Mutations in a minibinder against EspC

The target is the excreted virulence factor EspC (type VII ESX diderm) from Actinoplanes philippinensis, or possibly one domain of it.

Target sequence: MLHNGTAVDIRSLEDFHDTLTARLAEVDAALRMATTLADRRPALGTFADAVRVEGTYATLNSGYRLHLEQLREAILTTRQATGDIIANYRGAEESIQLSADVVADRLDGGVLDA

Starting binder sequence: SPPRTPVQTIVYGMLANEVKAVMAQGGPGAIDEAIEITREFAKEHPKDPELQRLAKKVIDKYEAGEATKEDLLDFADELLKN

This is the structural model for those sequences.
């Protein structure tokens, strides 16, 4: 029966899916901070040096935001795939149990309940 | 210390670079601003014990009236090294 090994694998997959949900929340918090920093737009003054510093800062912030968006996409993709695997195991387990119940019901009526 | 996750690395990088930018601008209140930004990041990540430890170290020094530009730059460097 697949259930003993499958039950262990499913719990591990469910724990991983929960971990990915927590990681997604962390990435979303970081994206909010990146947005907050962009909105602060440093008051670096009006001289050319301030303009150069502001330009460098905006470039770095855009790079970090891009990395966070790439991580978010990877997490979402992996979480969806993990959820699909869990659903497939649940569907297979249901099909196996339904087949076993049909066999048991048939055999109960014939005393060959095996 | 435990290895950082990819999200932690990015968050620490954003904070370090912001602190460096504020300290490079300088001017009155630069240290105050860098500390306020550090408080905001610590507040948003209450379950990150490494960030909490690093932030507390520099904030405690600031609250004692002892934080310098070098302290903020050292804090930023620690964020980038781990």
């Amino acid at each position: 029966m697949l259930h003993n090994g499958t039950a262990v694998d499913i719990r591990s997959l469910e724990d991983f899916h929960d971990t990915l949900t927590a990681r997604l929340a962390e990435v979303d918090a970081a994206l909010r901070m990146a947005t907050t920093l962009a909105d602060r737009r440093p008051a670096l003054g009006t001289f050319a040096d301030a303009v150069r510093v502001e330009g460098t800062y905006a470039t770095l912030n855009s790079g970090y935001r891009l990395h966070l968006e790439q991580l978010r996409e990877a997490i979402l993709t992996t979480r969806q795939a993990t959820g699909d695997i869990i659903a497939n195991y649940r569907g297979a387990e249901e099909s196996i149990q339904l087949s076993a119940d049909v066999v048991a019901d048939r055999l109960d009526g014939g005393v060959l309940d095996a | 210390s435990p290895p950082r996750t990819p999200v932690q690395t990015i968050v620490y990088g954003m904070l370090a670079n912001e602190v460096k930018a504020v300290m490079a601008q300088g001017g009155p209140g630069a240290i105050d601003e860098a500390i306020e930004i550090t408080r905001e990041f610590a507040k948003e990540h209450p379950k990150d014990p490494e960030l909490q430890r690093l932030a507390k170290k520099v904030i405690d020094k600031y609250e004692a009236g002892e934080a310098t530009k070098e302290d903020l730059l050292d804090f930023a460097d620690e964020l980038l090294k781990n």

All structures and binding effects described here, however plausible, are computed predictions and not measurements.

1. Taken alone, the E18Y mutant is predicted to bind far more tightly than the starting design. In the binder's first helix, Glu18 lies against target Leu37 and Tyr57 and hydrogen-bonds to the latter. Tyr18 gives up that bond but keeps both neighbours and also reaches target Arg40, its broad ring probably suiting these largely nonpolar surfaces better than a carboxylate. Binder Gln25 also gains contact with target Asp49 and Val53, and binder Ile37 with target Leu37. This mutant becomes the running best.

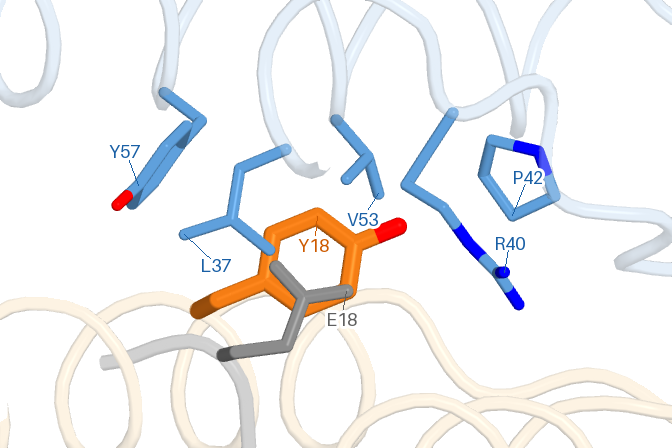
E18Y with target Leu37, Arg40 and Tyr57, showing the old side chain in gray, the new one in orange and target residues in blue. The close-ups each come from a single predicted structure, whose polar contacts are dashed; the description keeps to bonds found in a majority of the models.

2. For N17Q with E40M, the computed outcome against the running best is positive for binding. In the first helix, Gln17 keeps the contact of Asn17 with target Leu60 and rests against Tyr64 instead of hydrogen-bonding to it. In the second helix, Glu40 loses its salt bridge to target Arg40, and Met40 only grazes that residue, Met33 and Thr36. That bridge appears dispensable, although neither mutation can be credited separately. Both are carried forward.

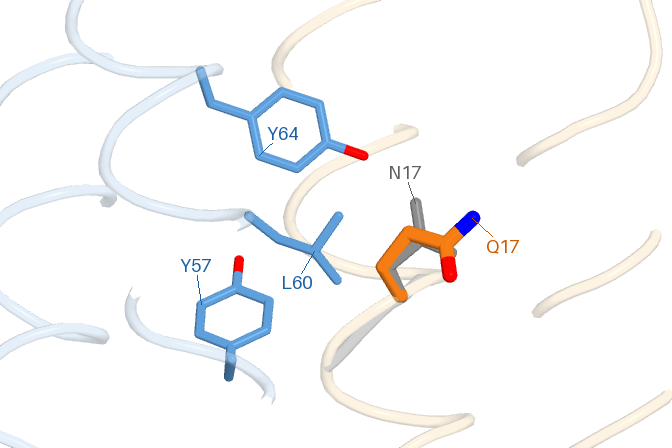
N17Q with target Tyr57, Leu60 and Tyr64.

3. Introducing E33R into the binder greatly decreases its predicted affinity. Glu33, in the second helix, forms a salt bridge with target Arg40 and touches Pro42 in the same target loop. The mutant cannot be placed reliably on the target, plausibly because an attractive charge pair gives way to facing positive charges. Glu33 is retained.

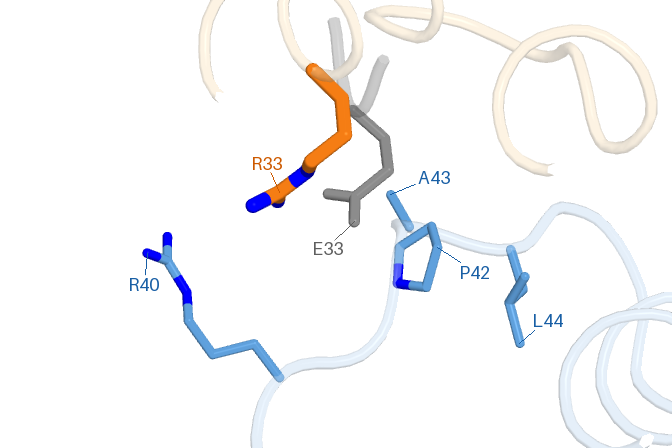
E33R with target Arg40, Pro42 and Leu44.

4. M14Y with Q17H seems, in the prediction, to diminish affinity. Met14, in the first helix, fits among target Ala30, Ala34, Tyr64 and Leu68, with a backbone hydrogen bond to Tyr57. Tyr14 keeps Tyr64 but otherwise turns to Leu37, Leu60 and Asn61, while His17 loses Tyr64 and hardly reaches Leu60. Despite some new contacts elsewhere, binder Tyr18 also leaves target Arg40. A rigid ring may fit the methionine's site poorly, but either mutation could be responsible, and neither is kept.

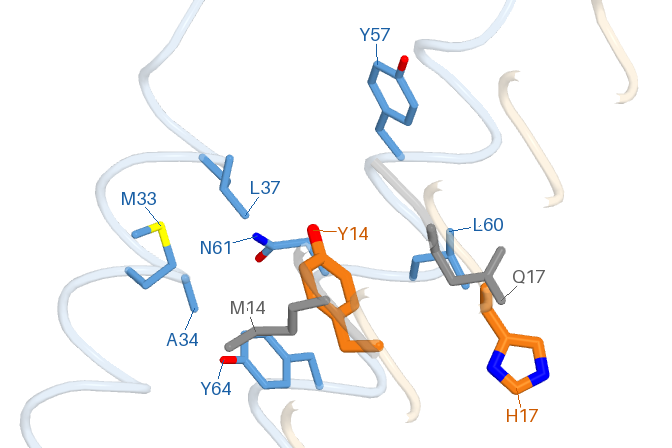
M14Y and Q17H with target Ala34, Leu37, Leu60, Asn61 and Tyr64.

5. If Y18F is made in this binder, predicted binding drops sharply. Without the hydroxyl, the ring stays on target Leu37 and Tyr57 but leaves Arg40 for Leu60 and Asn61. Target Tyr57 gains other partners, while binder Val11 and Met14 lose target Ala30, and Met14 also loses Ala34. The polar tip of tyrosine may hold the ring toward Arg40 and so help seat the first helix, although no hydrogen bond from it is identified. Tyr18 stays.

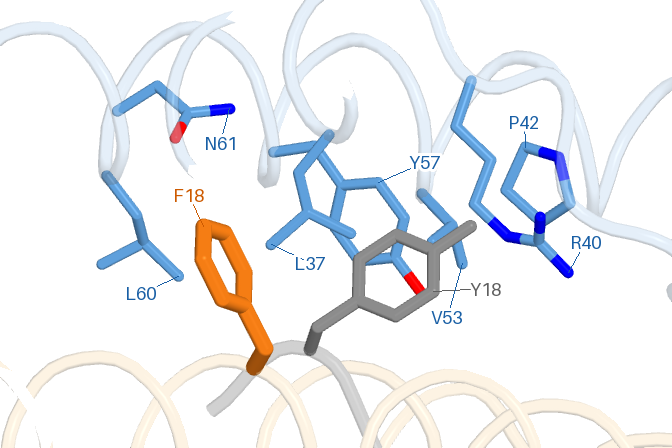
Y18F with target Leu37, Arg40, Tyr57, Leu60 and Asn61.

6. I10S leaves the binder's predicted hold on the target about as it was. Ile10, early in the first helix, touches target Tyr64, His67 and Leu68, whereas the small, polar Ser10 reaches only Leu68. The backbone hydrogen bond from binder Gly13 to target Tyr64 also disappears, amid other small rearrangements. These contacts seem to contribute little, or their loss is offset. The running best is unchanged.

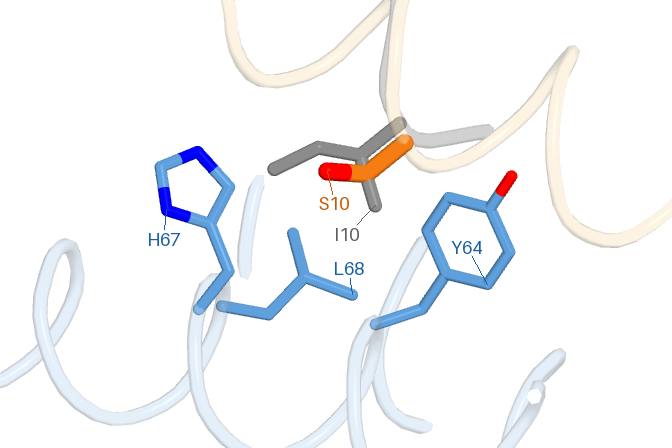
I10S with target Tyr64, His67 and Leu68.

7. Taken alone, the E33F mutant is expected to bind far less tightly than the running best. Phenylalanine cannot reproduce the salt bridge from Glu33 to target Arg40, and no dependable complex emerges. Since a neutral ring fares as poorly as arginine, repulsion alone is unlikely to explain the position's sensitivity. Loss of the carboxylate is common to both, though added bulk may also matter. The mutation is discarded.

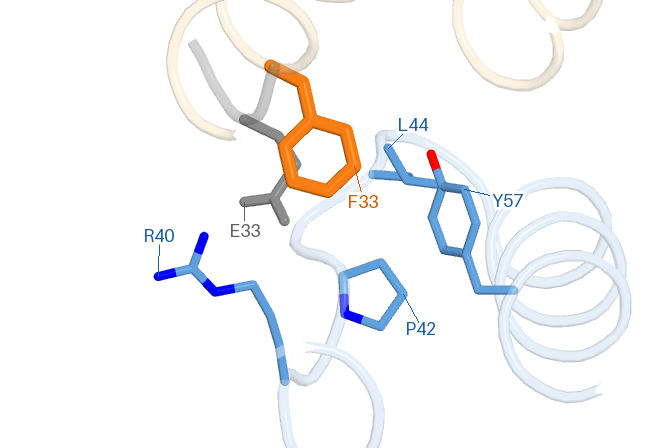
E33F with target Arg40, Pro42, Leu44 and Tyr57.

8. For Y18I, the computed outcome against the running best is negative for binding. Ile18 keeps target Leu37 and Tyr57 but falls short of Arg40. Binder Val11 and Met14 again lose target Ala30, and the Met14 backbone hydrogen bond moves from target Tyr57 to Tyr64. Together with Y18F, this suggests that hydrophobicity cannot replace the reach and polar end of tyrosine. Tyr18 is retained.

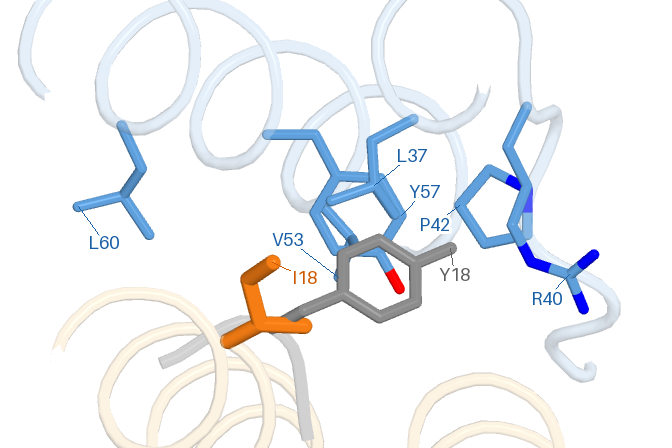
Y18I with target Leu37, Arg40 and Tyr57.

9. Introducing Q25A and A30Y together decreases the predicted affinity. Gln25, at the end of the first helix, lies against target Leu44, Asp49, Arg52 and Val53, which Ala25 scarcely reaches. In the second helix, Tyr30 only brushes target Leu44, as Ala30 does. The contact from binder Tyr18 to target Arg40 and the Met14 backbone bond to target Tyr57 also vanish. Shortening Gln25 is a plausible cause, but it is not tested separately. Neither mutation is kept.

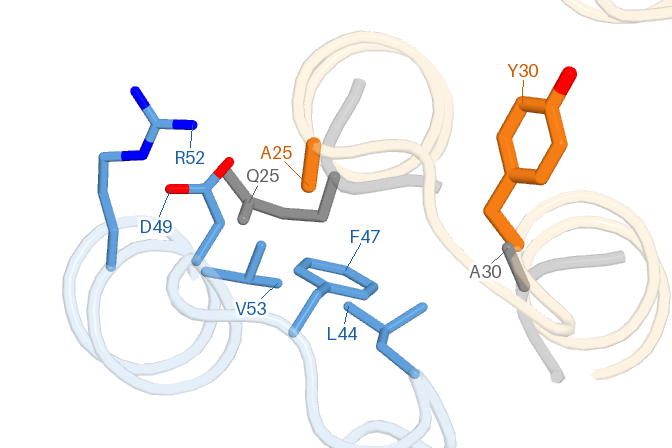
Q25A and A30Y with target Leu44, Asp49, Arg52 and Val53.

10. A30V with F41R seems to diminish the modelled affinity severely. Both sit in the second helix, where Ala30 has little contact with the target and Phe41 covers target Met33 and Leu37. The mutant has no reliable binding geometry. Placing a charge against this hydrophobic patch is the likelier problem, though valine, a poorer helix former than alanine, may contribute. Both mutations are dropped.

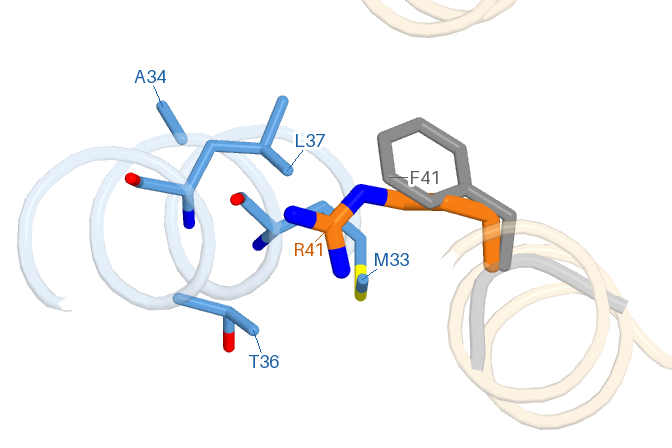
F41R overlaid on the earlier design's pose, with target Met33, Ala34, Thr36 and Leu37.

11. If I37Y and F41M are made together, predicted binding falls steeply. In the second helix, Ile37 rests on target Leu37 and Arg40, and Phe41 on target Met33 and Leu37. The mutant's position on the target is too uncertain to assign new contacts. Tyrosine may crowd the site, or methionine may cover less of it than a ring, so shape probably matters as well as hydrophobicity. The running best stands.

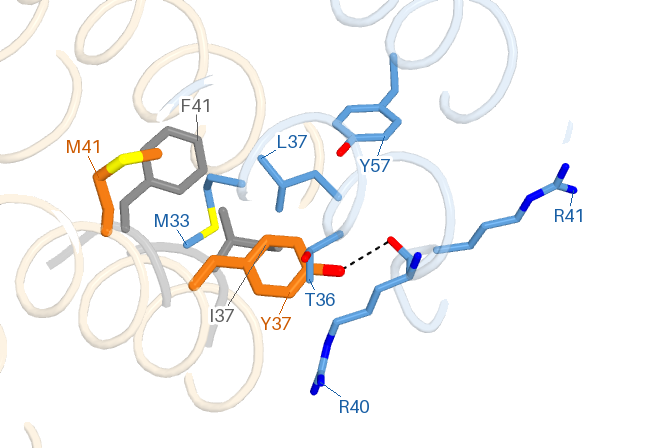
I37Y and F41M with target Met33, Thr36, Leu37 and Arg40.

12. G27F leaves the binder's predicted hold much looser than that of the running best. Gly27, in the loop between the first two helices, only skims target Leu44. Phe27 reaches target Phe47 and binder Gln25 gains target Ala50, but binder Tyr18 loses target Arg40. These changes do not readily explain so large a drop; the turn may need the backbone freedom of glycine. Gly27 stays.

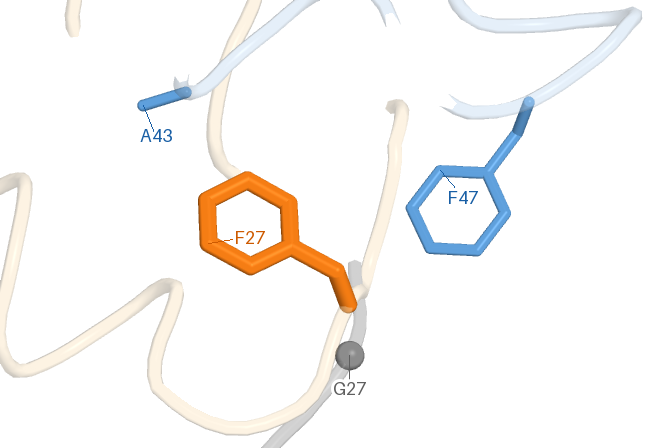
G27F with target Ala43 and Phe47, the old binder overlaid on the new pose.

13. Taken alone, the H45F mutant is predicted to bind more tightly than the running best. His45, in the loop after the second helix, touches only target Ala29. Phe45 keeps that contact and extends over Ala30 and Met33. Small alanines and a methionine form a nonpolar stretch of target helix, which probably accepts a phenyl ring more readily than a polar imidazole. H45F joins the running best.

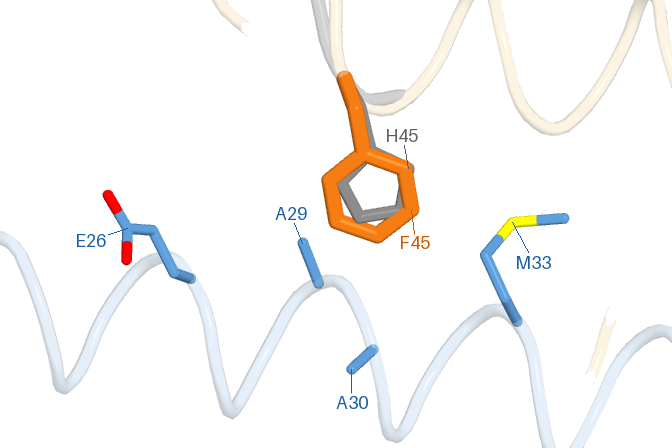
H45F with target Ala29, Ala30 and Met33.

14. For P6A, the computed outcome against the running best is essentially flat for binding. Pro6 lies at the start of the first helix and makes only marginal contact with target Leu71, as does Ala6. This edge position appears to contribute little with either residue, and the mutation is not carried forward.

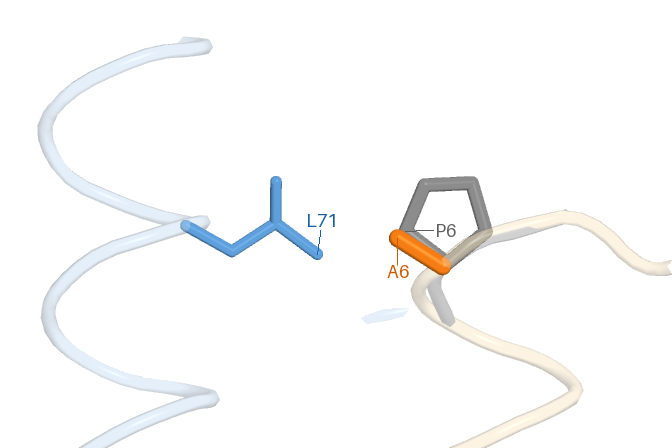
P6A with target Leu71.

15. Introducing Y18F into the binder that now carries Phe45 decreases its predicted affinity. The ring again leaves target Arg40 for Leu60 and Asn61 while keeping Leu37 and Tyr57. Binder Val11 and Met14 lose target Ala30, and binder Ile10 loses target Tyr64. The penalty is milder than before, but the same shift in both backgrounds supports a role for the hydroxyl in positioning the ring. Tyr18 remains.

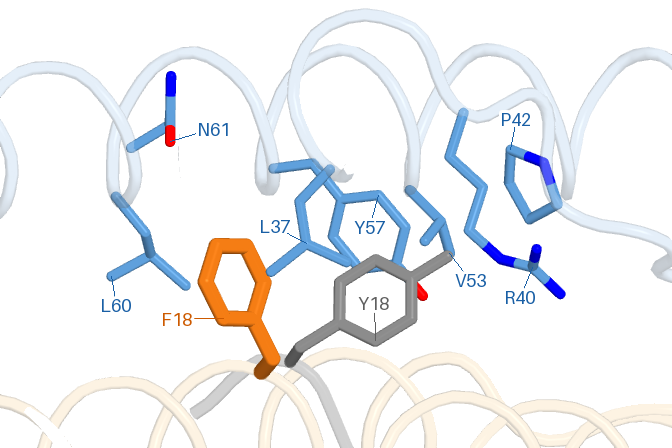
Y18F with target Leu37, Arg40, Tyr57, Leu60 and Asn61.

16. Q17I seems, by computation, to diminish affinity. Gln17 lies along target Leu60 and Tyr64, whereas Ile17 contacts Tyr57 instead. The backbone hydrogen bonds from binder Gly13 to target Tyr64 and from binder Met14 to target Tyr57 are lost, although binder Gln25 gains one to the backbone of target Leu44. Branching close to the backbone may seat the first helix less well than a slender, polar side chain does. Gln17 is kept.

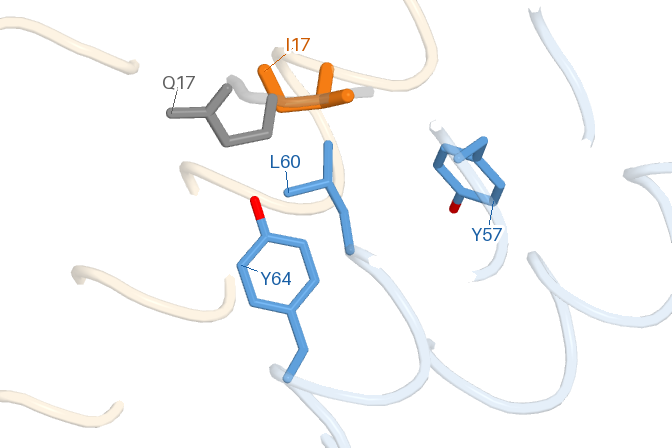
Q17I with target Tyr57, Leu60 and Tyr64.

17. If Y18V and E44W are made together, predicted binding goes down greatly. The pair removes the ring spanning target Leu37, Arg40 and Tyr57, along with the second-helix glutamate that forms a salt bridge to target Arg32 and touches Ala29 and Met33. No trustworthy complex results. The other substitutions of Tyr18 make valine a likely contributor, so the effect of Trp44 remains unknown. Neither mutation is adopted.

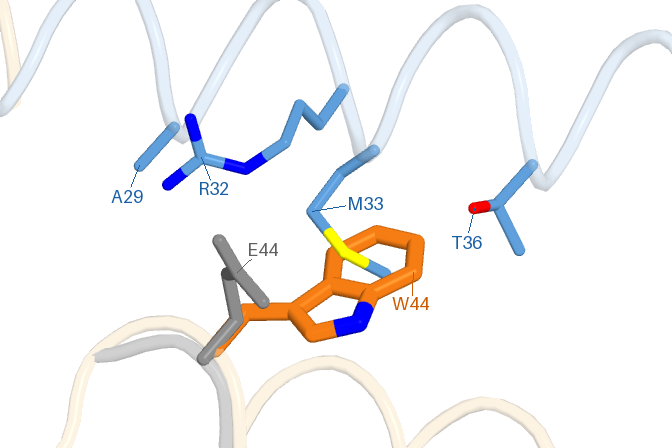
E44W overlaid on the earlier design's pose, with target Ala29, Arg32, Met33 and Thr36.

The best design overall carries N17Q, E18Y, E40M and H45F. It is predicted to bind far better than the starting design, and its interface is modelled with confidence.

Final binder sequence: SPPRTPVQTIVYGMLAQYVKAVMAQGGPGAIDEAIEITRMFAKEFPKDPELQRLAKKVIDKYEAGEATKEDLLDFADELLKN

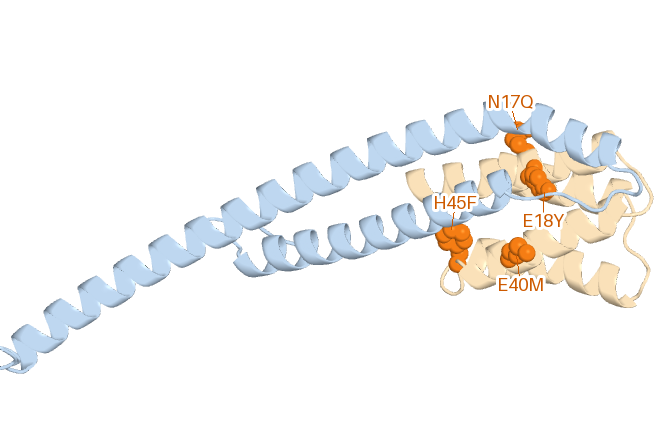
The final complex, with the target in pale blue, the binder in pale orange and side chains that differ from the start as orange spheres.

For this target, the predictions favor a largely nonpolar interface with particular polar partners at its edges. The clearest preferences are tyrosine at binder position 18, spanning target Leu37, Arg40 and Tyr57, and glutamate at 33, paired with target Arg40. At binder position 45, phenylalanine is favored over histidine for covering target Ala29, Ala30 and Met33. At 17, glutamine is favored over isoleucine beside target Leu60 and Tyr64, and at 27 the loop prefers glycine to a bulky ring.

Other binder positions are supported only by their contacts and by paired mutations. Flexible Met14 fits between the target's helices, hydrophobic Ile37 and Phe41 cover target Leu37 and its neighbours, Gln25 hydrogen-bonds to target Asp49 and Arg52 in the final model, and Glu44 pairs with target Arg32. Binder positions 6 and 10 tolerate the smaller residues tried, and 40 does not appear to need an acid. The predictions disfavor replacing binder Tyr18 with a purely nonpolar residue, exchanging Glu33 for a positive or aromatic one, and combinations that put a charge or a different shape on the target's Met33 and Leu37 patch.